# Designing a nanobody against a DUF304 domain

How does a protein grip a surface that is both oily and charged? The site on this DUF304 domain-containing protein from Bacteroidota mixes leucines and isoleucines, which favor burial, with lysines and acids, which need water or polar partners.

Target: MKIQYKKKRLKYYLYFGIAWMLLGVMTLLFNEQLRWNDYAYIVLGMLHIGTYIYESRNQYLSIEDGFICKNSLFKKRINLSAVTCIKSVSGNYVLKTAKREMKIDVGLIDELSLLELNKILSKLNLEPSKTIFF

Starting nanobody: QVQLVETGGGLVQPGGSLKLSCAASGSISDDDIVGWYRQAPGKQRELVATMIDEGNPYSEDSVKGRFTISRDNAKNTVYLQMNSLKPEDTAVYYCNALLLSSGYRDYWGQGTQVTVSS

The predicted pose of the binder on its target:
């Protein structure tokens, strides 16, 4: 099960990637002398499109076999049954275990996926003082 | 171990309807999250519809108003009613469940093919 990014975020990465690529191509076609910033437009376009492809395929979080995994380039996974505390910091979730914690940026999450995440987290057997859910 | 088996897929003309069924080998309760996903050739698997809370079905925008998820906990079965089918709906449809009794481990069916021919 995947917790999805907001669709608007993914669309913006694609649109900006295309815009940077078009700008880079236009500068290459019209400039008689290529400069470092002309190549930078192409590099930025490729980075945005690459980010779009990566995020659209992996999404923000994965919940599999009782584990929650953050799908960044530096993946981090936590056993949901090992979670001891859930708190909110600046409107974002922090899941704590005995030795690790995972910060979840709620603002990145699609509304439907946030409802799914909240139900899963609310059903963990935690004392009310240890969770923001109930 | 819970197994999910999808049925009801097939070939249908555009504008037609299908009802998919997902039979679970174990009990499904109102605390469980159930859903339907689809994967078209060359595309990633995408969410189609989910039921997070009892009586509150959700559908993705692309199928909203056409597809309706439901469940019968007495029969341990999840349904997807698909109306006004379009060629774009052609995919393998997968049943998914996150069961509270297993600590929210996810279970997947093997999928059923739905083909909408123009």
């Amino acid at each position: 099960m995947k917790i999805q990014y907001k669709k608007k975020r993914l669309k913006y990465y694609l649109y900006f990637g295309i815009a940077w690529m078009l700008l880079g191509v236009m500068t290459l076609l019209f400039n008689e002398q290529l400069r470092w910033n002309d190549y930078a437009y192409i590099v930025l376009g490729m980075l945005h499109i690459g980010t779009y492809i990566y995020e659209s395929r992996n999404q923000y979080l994965s919940i599999e076999d009782g584990f929650i995994c953050k799908n960044s380039l530096f993946k981090k996974r936590i056993n949901l049954s090992a979670v001891t505390c859930i708190k909110s910091v600046s409107g974002n979730y922090v899941l704590k275990t005995a030795k690790r914690e995972m910060k979840i940026d709620v603002g990145l999450i699609d509304e439907l996926s946030l409802l799914e995440l909240n139900k899963i987290l609310s059903k963990l057997n935690l004392e009310p003082s240890k969770t923001i859910f109930f | 171990q819970v197994q999910l088996v999808e049925t009801g897929g097939g070939l249908v003309q555009p504008g037609g309807s299908l009802k998919l069924s997902c039979a679970a080998s174990g009990s499904i309760s109102d605390d469980d999250i159930v859903g339907w996903y689809r994967q078209a050739p060359g595309k990633q698997r995408e969410l189609v519809a989910t039921m997070i809370d009892e009586g509150n079905p959700y559908s993705e925008d692309s199928v909203k108003g056409r597809f309706t998820i439901s469940r019968d906990n007495a029969k341990n079965t999840v349904y997807l009613q698909m109306n006004s089918l379009k060629p774009e709906d052609t995919a393998v449809y997968y049943c998914n469940a996150l069961l509270l009794s297993s600590g929210y481990r996810d279970y997947w069916g093997q999928g059923t093919q739905v083909t909408v021919s123009s």

Nothing here is measured in a laboratory: the structures are computed, and each effect is judged from the modelled interface. Numbering is sequential along each chain, with no antibody scheme. Every change is in the nanobody, and each round is compared with the parent sequence, the best design so far.

1. Take I to D at position 52, Y to F at 58, L to I at 100 and G to H at 103. I52 lies against target L115, E116 and K119, and Y58 against target L112 and L115, while L100 and G103 graze the target. Is this variant a poorer binder? Yes, far poorer by prediction, with no reliable placement on the target. Burying an acid beside target E116 may be costly, but four simultaneous changes leave the cause open.

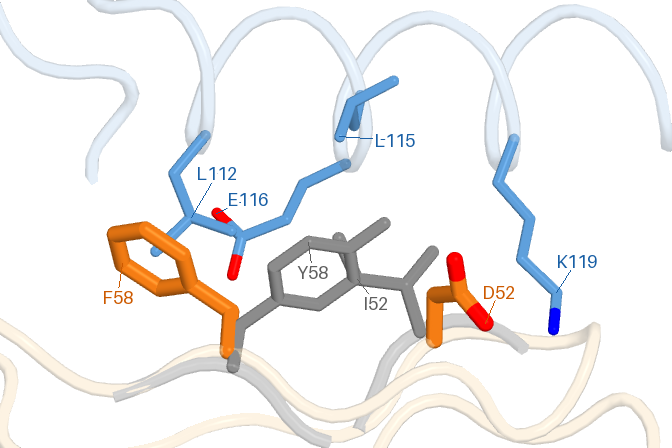
I to D at 52 and Y to F at 58, overlaid on the parent's pose near target L112, L115, E116 and K119, with old side chains gray, new ones orange and target residues blue. Dashes in these pictures mark polar contacts in a single prediction; the text goes by what most predictions agree on, which may be fewer bonds.

2. Y104, in CDR3, rests on target I120 and K123. After Y to S at position 104, does the nanobody bind more or less avidly? Much less, the model suggests, and it finds no convincing complex. Serine probably cannot cover the surface that the ring does.

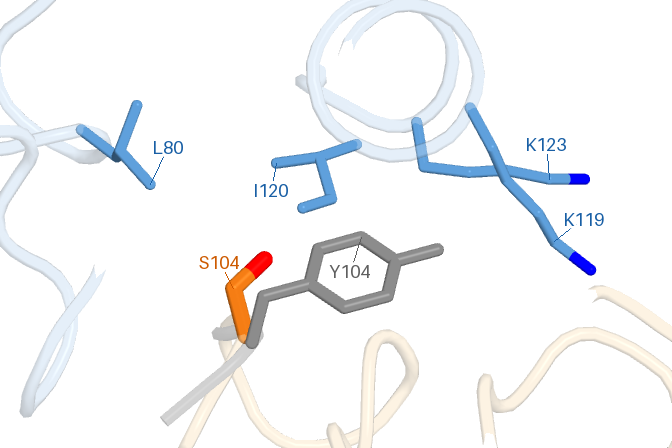
Y to S at 104, overlaid near target L80, K119, I120 and K123.

3. Now try D to L at position 31, I to L at 52, G to A at 103 and R to G at 105. D31 forms a salt bridge with target K123, I52 meets the target's L115 helix, G103 skims target G66, and R105 leans on target D65. What is the likely effect? A large predicted loss, with docking left uncertain. Removing two complementary charges could contribute, though neither is tested alone.

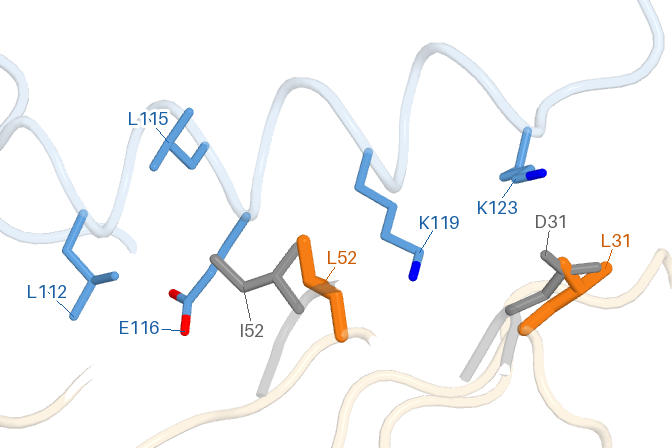
I to L at 52 and D to L at 31, overlaid near target L115, E116, K119 and K123.

4. Consider D to W at position 30, I to T at 33, T to V at 50 and Y to W at 58. D30 makes a backbone hydrogen bond to target K119, and I33 touches target K119 and I120. T50 hydrogen-bonds to target E116 and, like Y58, contacts target L112. Is this worth synthesizing for tighter binding? No, it is predicted to bind far worse, and no dependable arrangement emerges. Valine lacks threonine's hydroxyl, one possible cause among several.

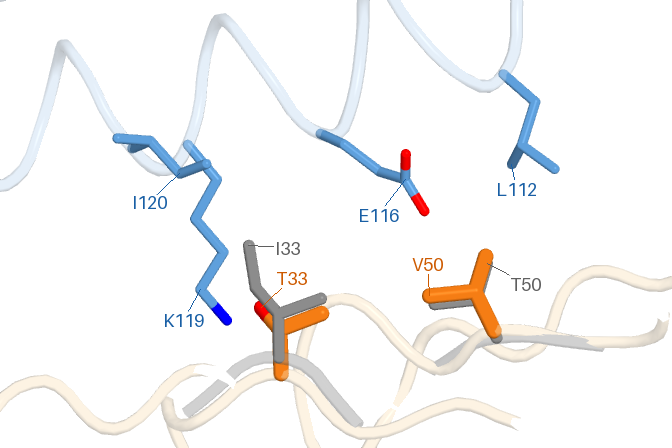
I to T at 33 and T to V at 50, overlaid near target L112, E116, K119 and I120.

5. Next come D to N at position 31, L to K at 98, G to P at 103 and D to F at 106. D31 pairs with target K123, L98 sits against target M1 and I120, G103 skims target G66, and D106 hydrogen-bonds to the backbone of target D65. Do these changes undermine the parent sequence? Yes, severely in the prediction, which settles on no clear complex. Lysine seems ill suited to the oily patch, although it cannot be singled out.

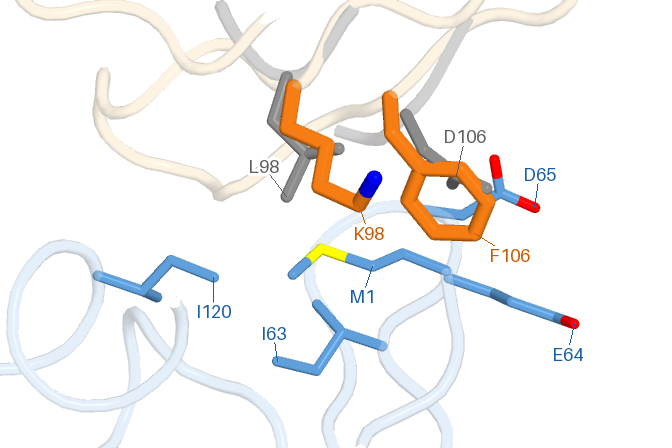
L to K at 98 and D to F at 106, overlaid near target M1, I63, D65 and I120.

6. Try D to G at position 30, Y to F at 58, Y to P at 104 and D to V at 106. The old residues meet, respectively, target K119, L112 and L115, I120 and K123, and D65. Would this help or hurt? It hurts predicted binding, and the placement is again doubtful. Losing the ring at 104 fits round 2, but the other changes may matter too.

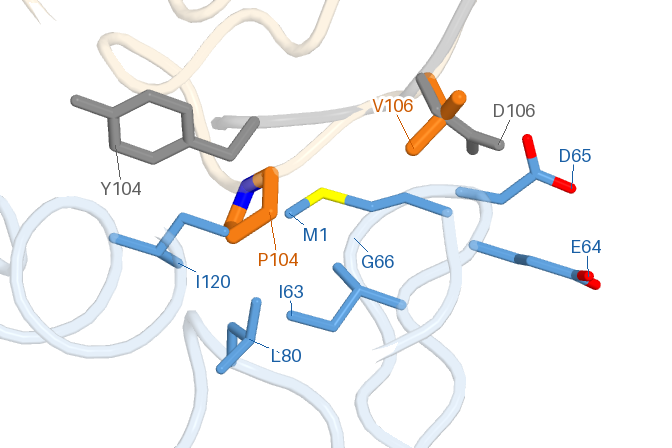
Y to P at 104 and D to V at 106, overlaid near target M1, D65, L80 and I120.

7. G55, in CDR2, has no consistent contact with the target. Does G to N at position 55 make a poorer binder? No, a far better one by prediction, and it becomes the parent sequence. N55 makes no lasting contact either. Elsewhere, D31 gains a salt bridge to target K119 as D30 and D53 lose their bonds to it, I33 and T50 settle against target E116, and T50 leaves target L112. The loop may be reshaped, but the contacts alone do not explain the gain.

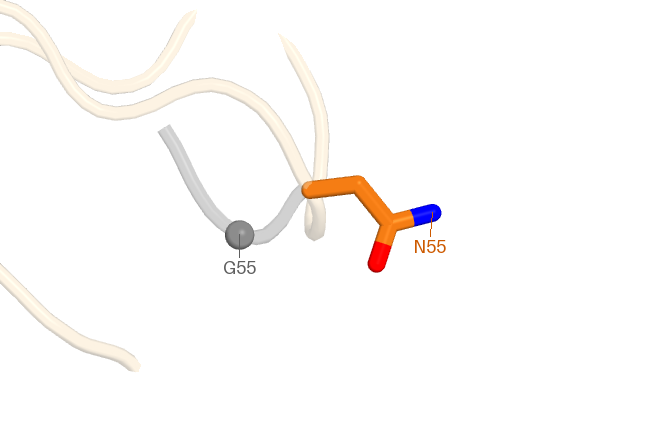
G to N at 55, with no target residue close enough to draw.

8. D106 now hydrogen-bonds to the backbone of target M1, while lying near the like-charged target D65. After D to G at position 106, is binding more or less avid? Much less in the model, which cannot place the nanobody confidently. The hydrogen bond, or the loop's stiffness, probably matters more than relief from repulsion.

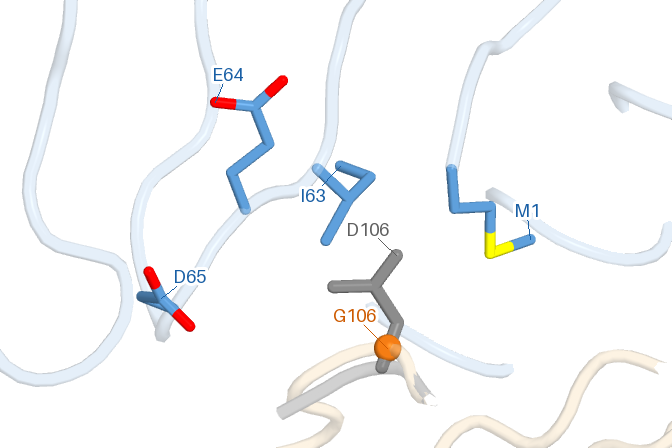
D to G at 106, overlaid near target M1, I63, E64 and D65.

9. Y58, in CDR2, now rests on target L115. What is the likely effect of Y to E at position 58? A predicted gain, so it is carried forward. E58 still touches that leucine, presumably through its methylene groups. L47 gains a backbone hydrogen bond to target Q4, D53 recovers its salt bridge to target K119, and L98 loses touch with target I63. The ring appears dispensable, and the benefit may come from a shift in seating.

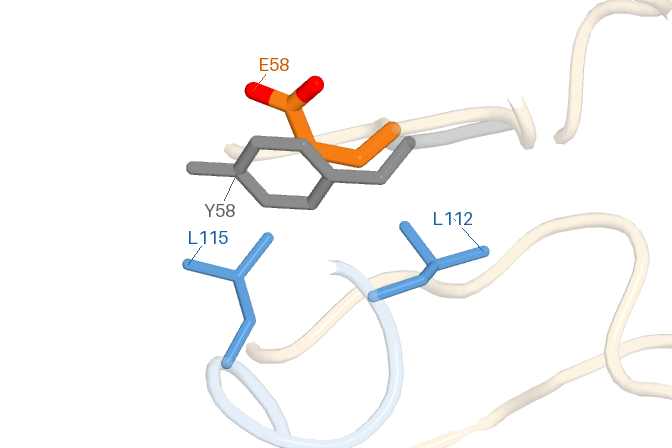
Y to E at 58, beside target L112 and L115.

10. R105 only brushes target D65. Is R to K at position 105 worth synthesizing? Probably not, since predicted binding is about unchanged, and the parent sequence stays. Lysine also just brushes that acid, while E60 gains contact with target K7. Either positive side chain seems to serve.

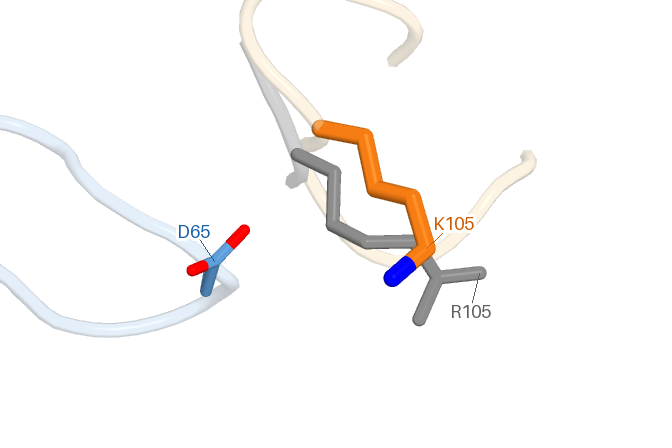
R to K at 105, beside target D65.

11. Y104 now nestles against target G66, L80, I120 and L124 and hydrogen-bonds to the backbone of target K123. Does Y to R at position 104 undermine the design? Yes, predicted binding falls sharply and no trustworthy complex remains. With serine failing too, this largely nonpolar niche seems to want a ring rather than mere length.

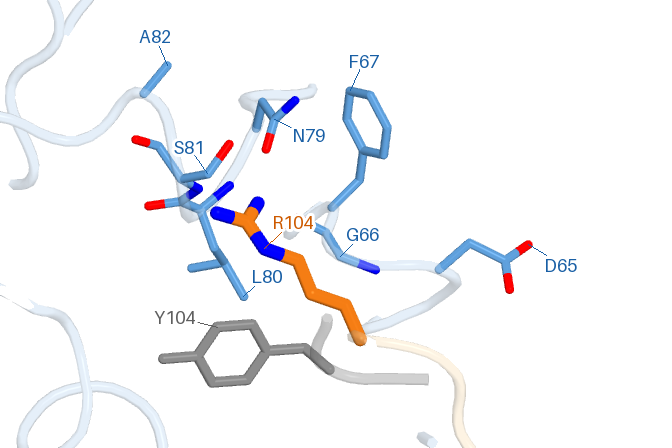
Y to R at 104, overlaid near target D65, G66, F67 and L80.

12. L100, in CDR3, now lies across target K119, I120 and K123. Would L to Q at position 100 help or hurt? It is predicted to hurt greatly, leaving the docking unresolved. A polar amide is probably a poor cover for isoleucine and the oily stems of two lysines.

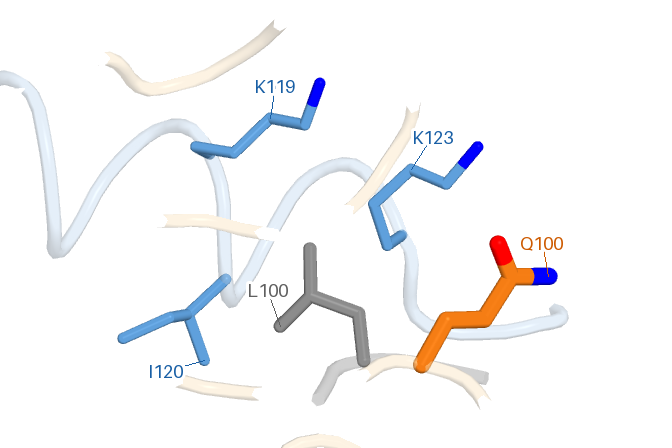
L to Q at 100, overlaid near target K119, I120 and K123.

13. Take E to D at position 54, S to T at 59, L to F at 98 and R to K at 105. E54 makes no regular contact, S59 grazes target L112, L98 touches target M1 and I120, and R105 brushes target D65. Is this a poorer binder? No, it is predicted to be better and becomes the parent sequence. F98 adds target I63 to its partners, K105 forms a salt bridge with target D65, and D54 and T59 behave like their predecessors. I33 gains target M1, I52 gains target E116, and Y104 trades target I120 for D65, while D53 and G103 lose bonds to target K119 and G66. Fuller packing by F98 is a plausible reason, but only the change at 105 has been isolated, and alone it is neutral.

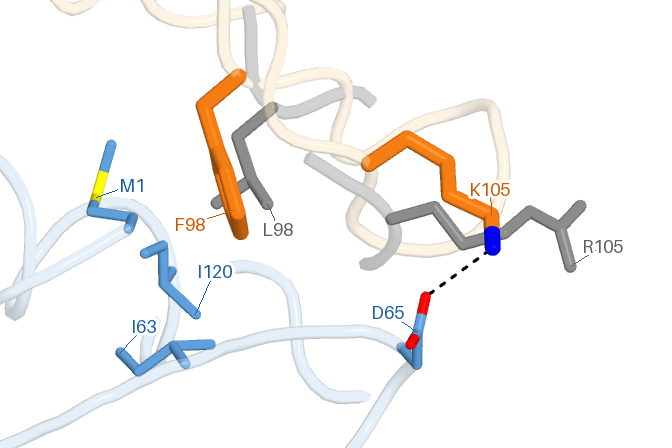
L to F at 98 and R to K at 105, beside target M1, I63, D65 and I120.

14. I33, in CDR1, sits among target M1, E116, K119 and I120. After I to K at position 33, is binding more or less avid? Far less, the prediction says, with no credible docking. Burying a charge near target K119 likely outweighs any attraction to target E116.

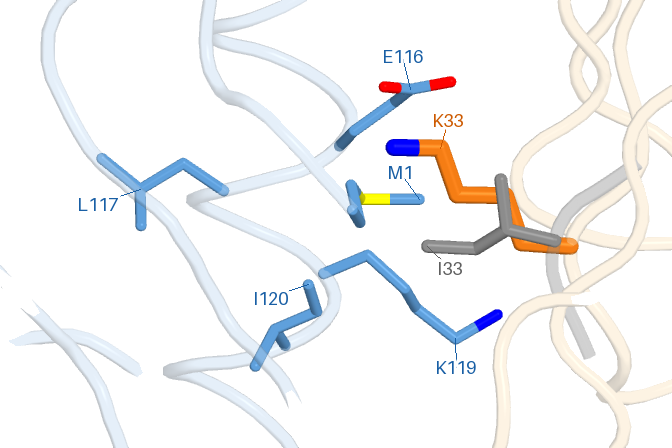
I to K at 33, overlaid near target M1, E116, K119 and I120.

15. D106 touches target M1 and hydrogen-bonds to its backbone. What is the likely effect of D to E at position 106? No real predicted difference, so the parent sequence stays. Glutamate keeps both contacts, suggesting that the carboxylate matters more than its exact reach.

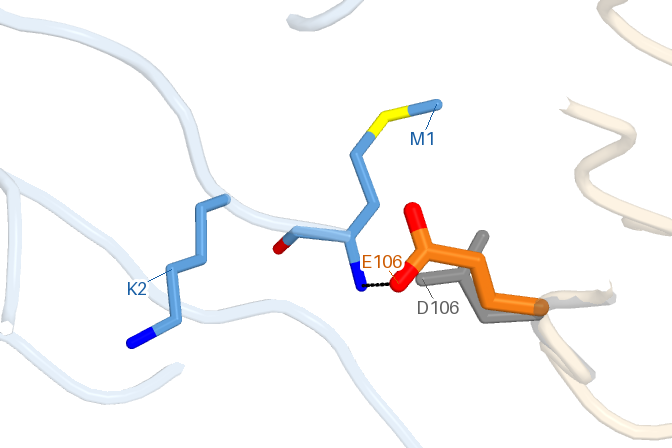
D to E at 106, beside target M1 and K2.

The best design comes from round 13 and carries D54, N55, E58, T59, F98 and K105. Its modelled interface is confident, and its predicted binding is far better than at the start.

Final nanobody: QVQLVETGGGLVQPGGSLKLSCAASGSISDDDIVGWYRQAPGKQRELVATMIDDNNPETEDSVKGRFTISRDNAKNTVYLQMNSLKPEDTAVYYCNAFLLSSGYKDYWGQGTQVTVSS

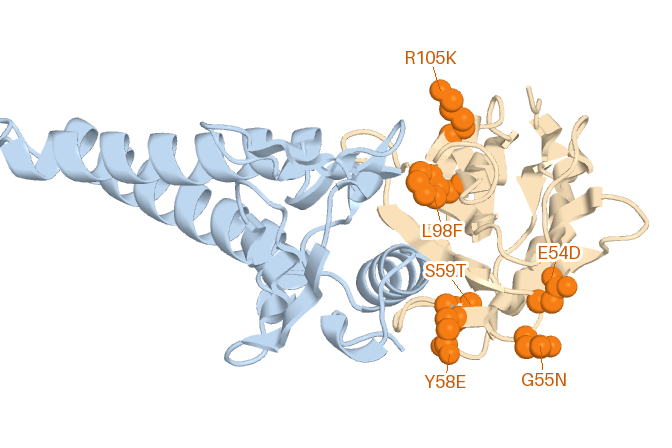
The final complex, with the target pale blue, the nanobody pale orange and side chains that differ from the start as orange spheres.

What does this target want? The predictions favor nonpolar nanobody side chains at 33 and 100 around target I120, tyrosine at 104 against target L80, and either acid at 106 for the backbone of target M1. They also favor asparagine over glycine at 55 and glutamate over tyrosine at 58. Less directly tested are F98 against target M1 and I63, I52 along the target helix, and T50 bonded to target E116. Around this core, the model pairs nanobody D31 with target K119 and K123, nanobody E46 and E60 with target K7, and nanobody K105 with target D65. The predictions argue against putting a positive charge at 33 or a polar amide at 100, removing the ring at 104, or stripping the side chain from 106.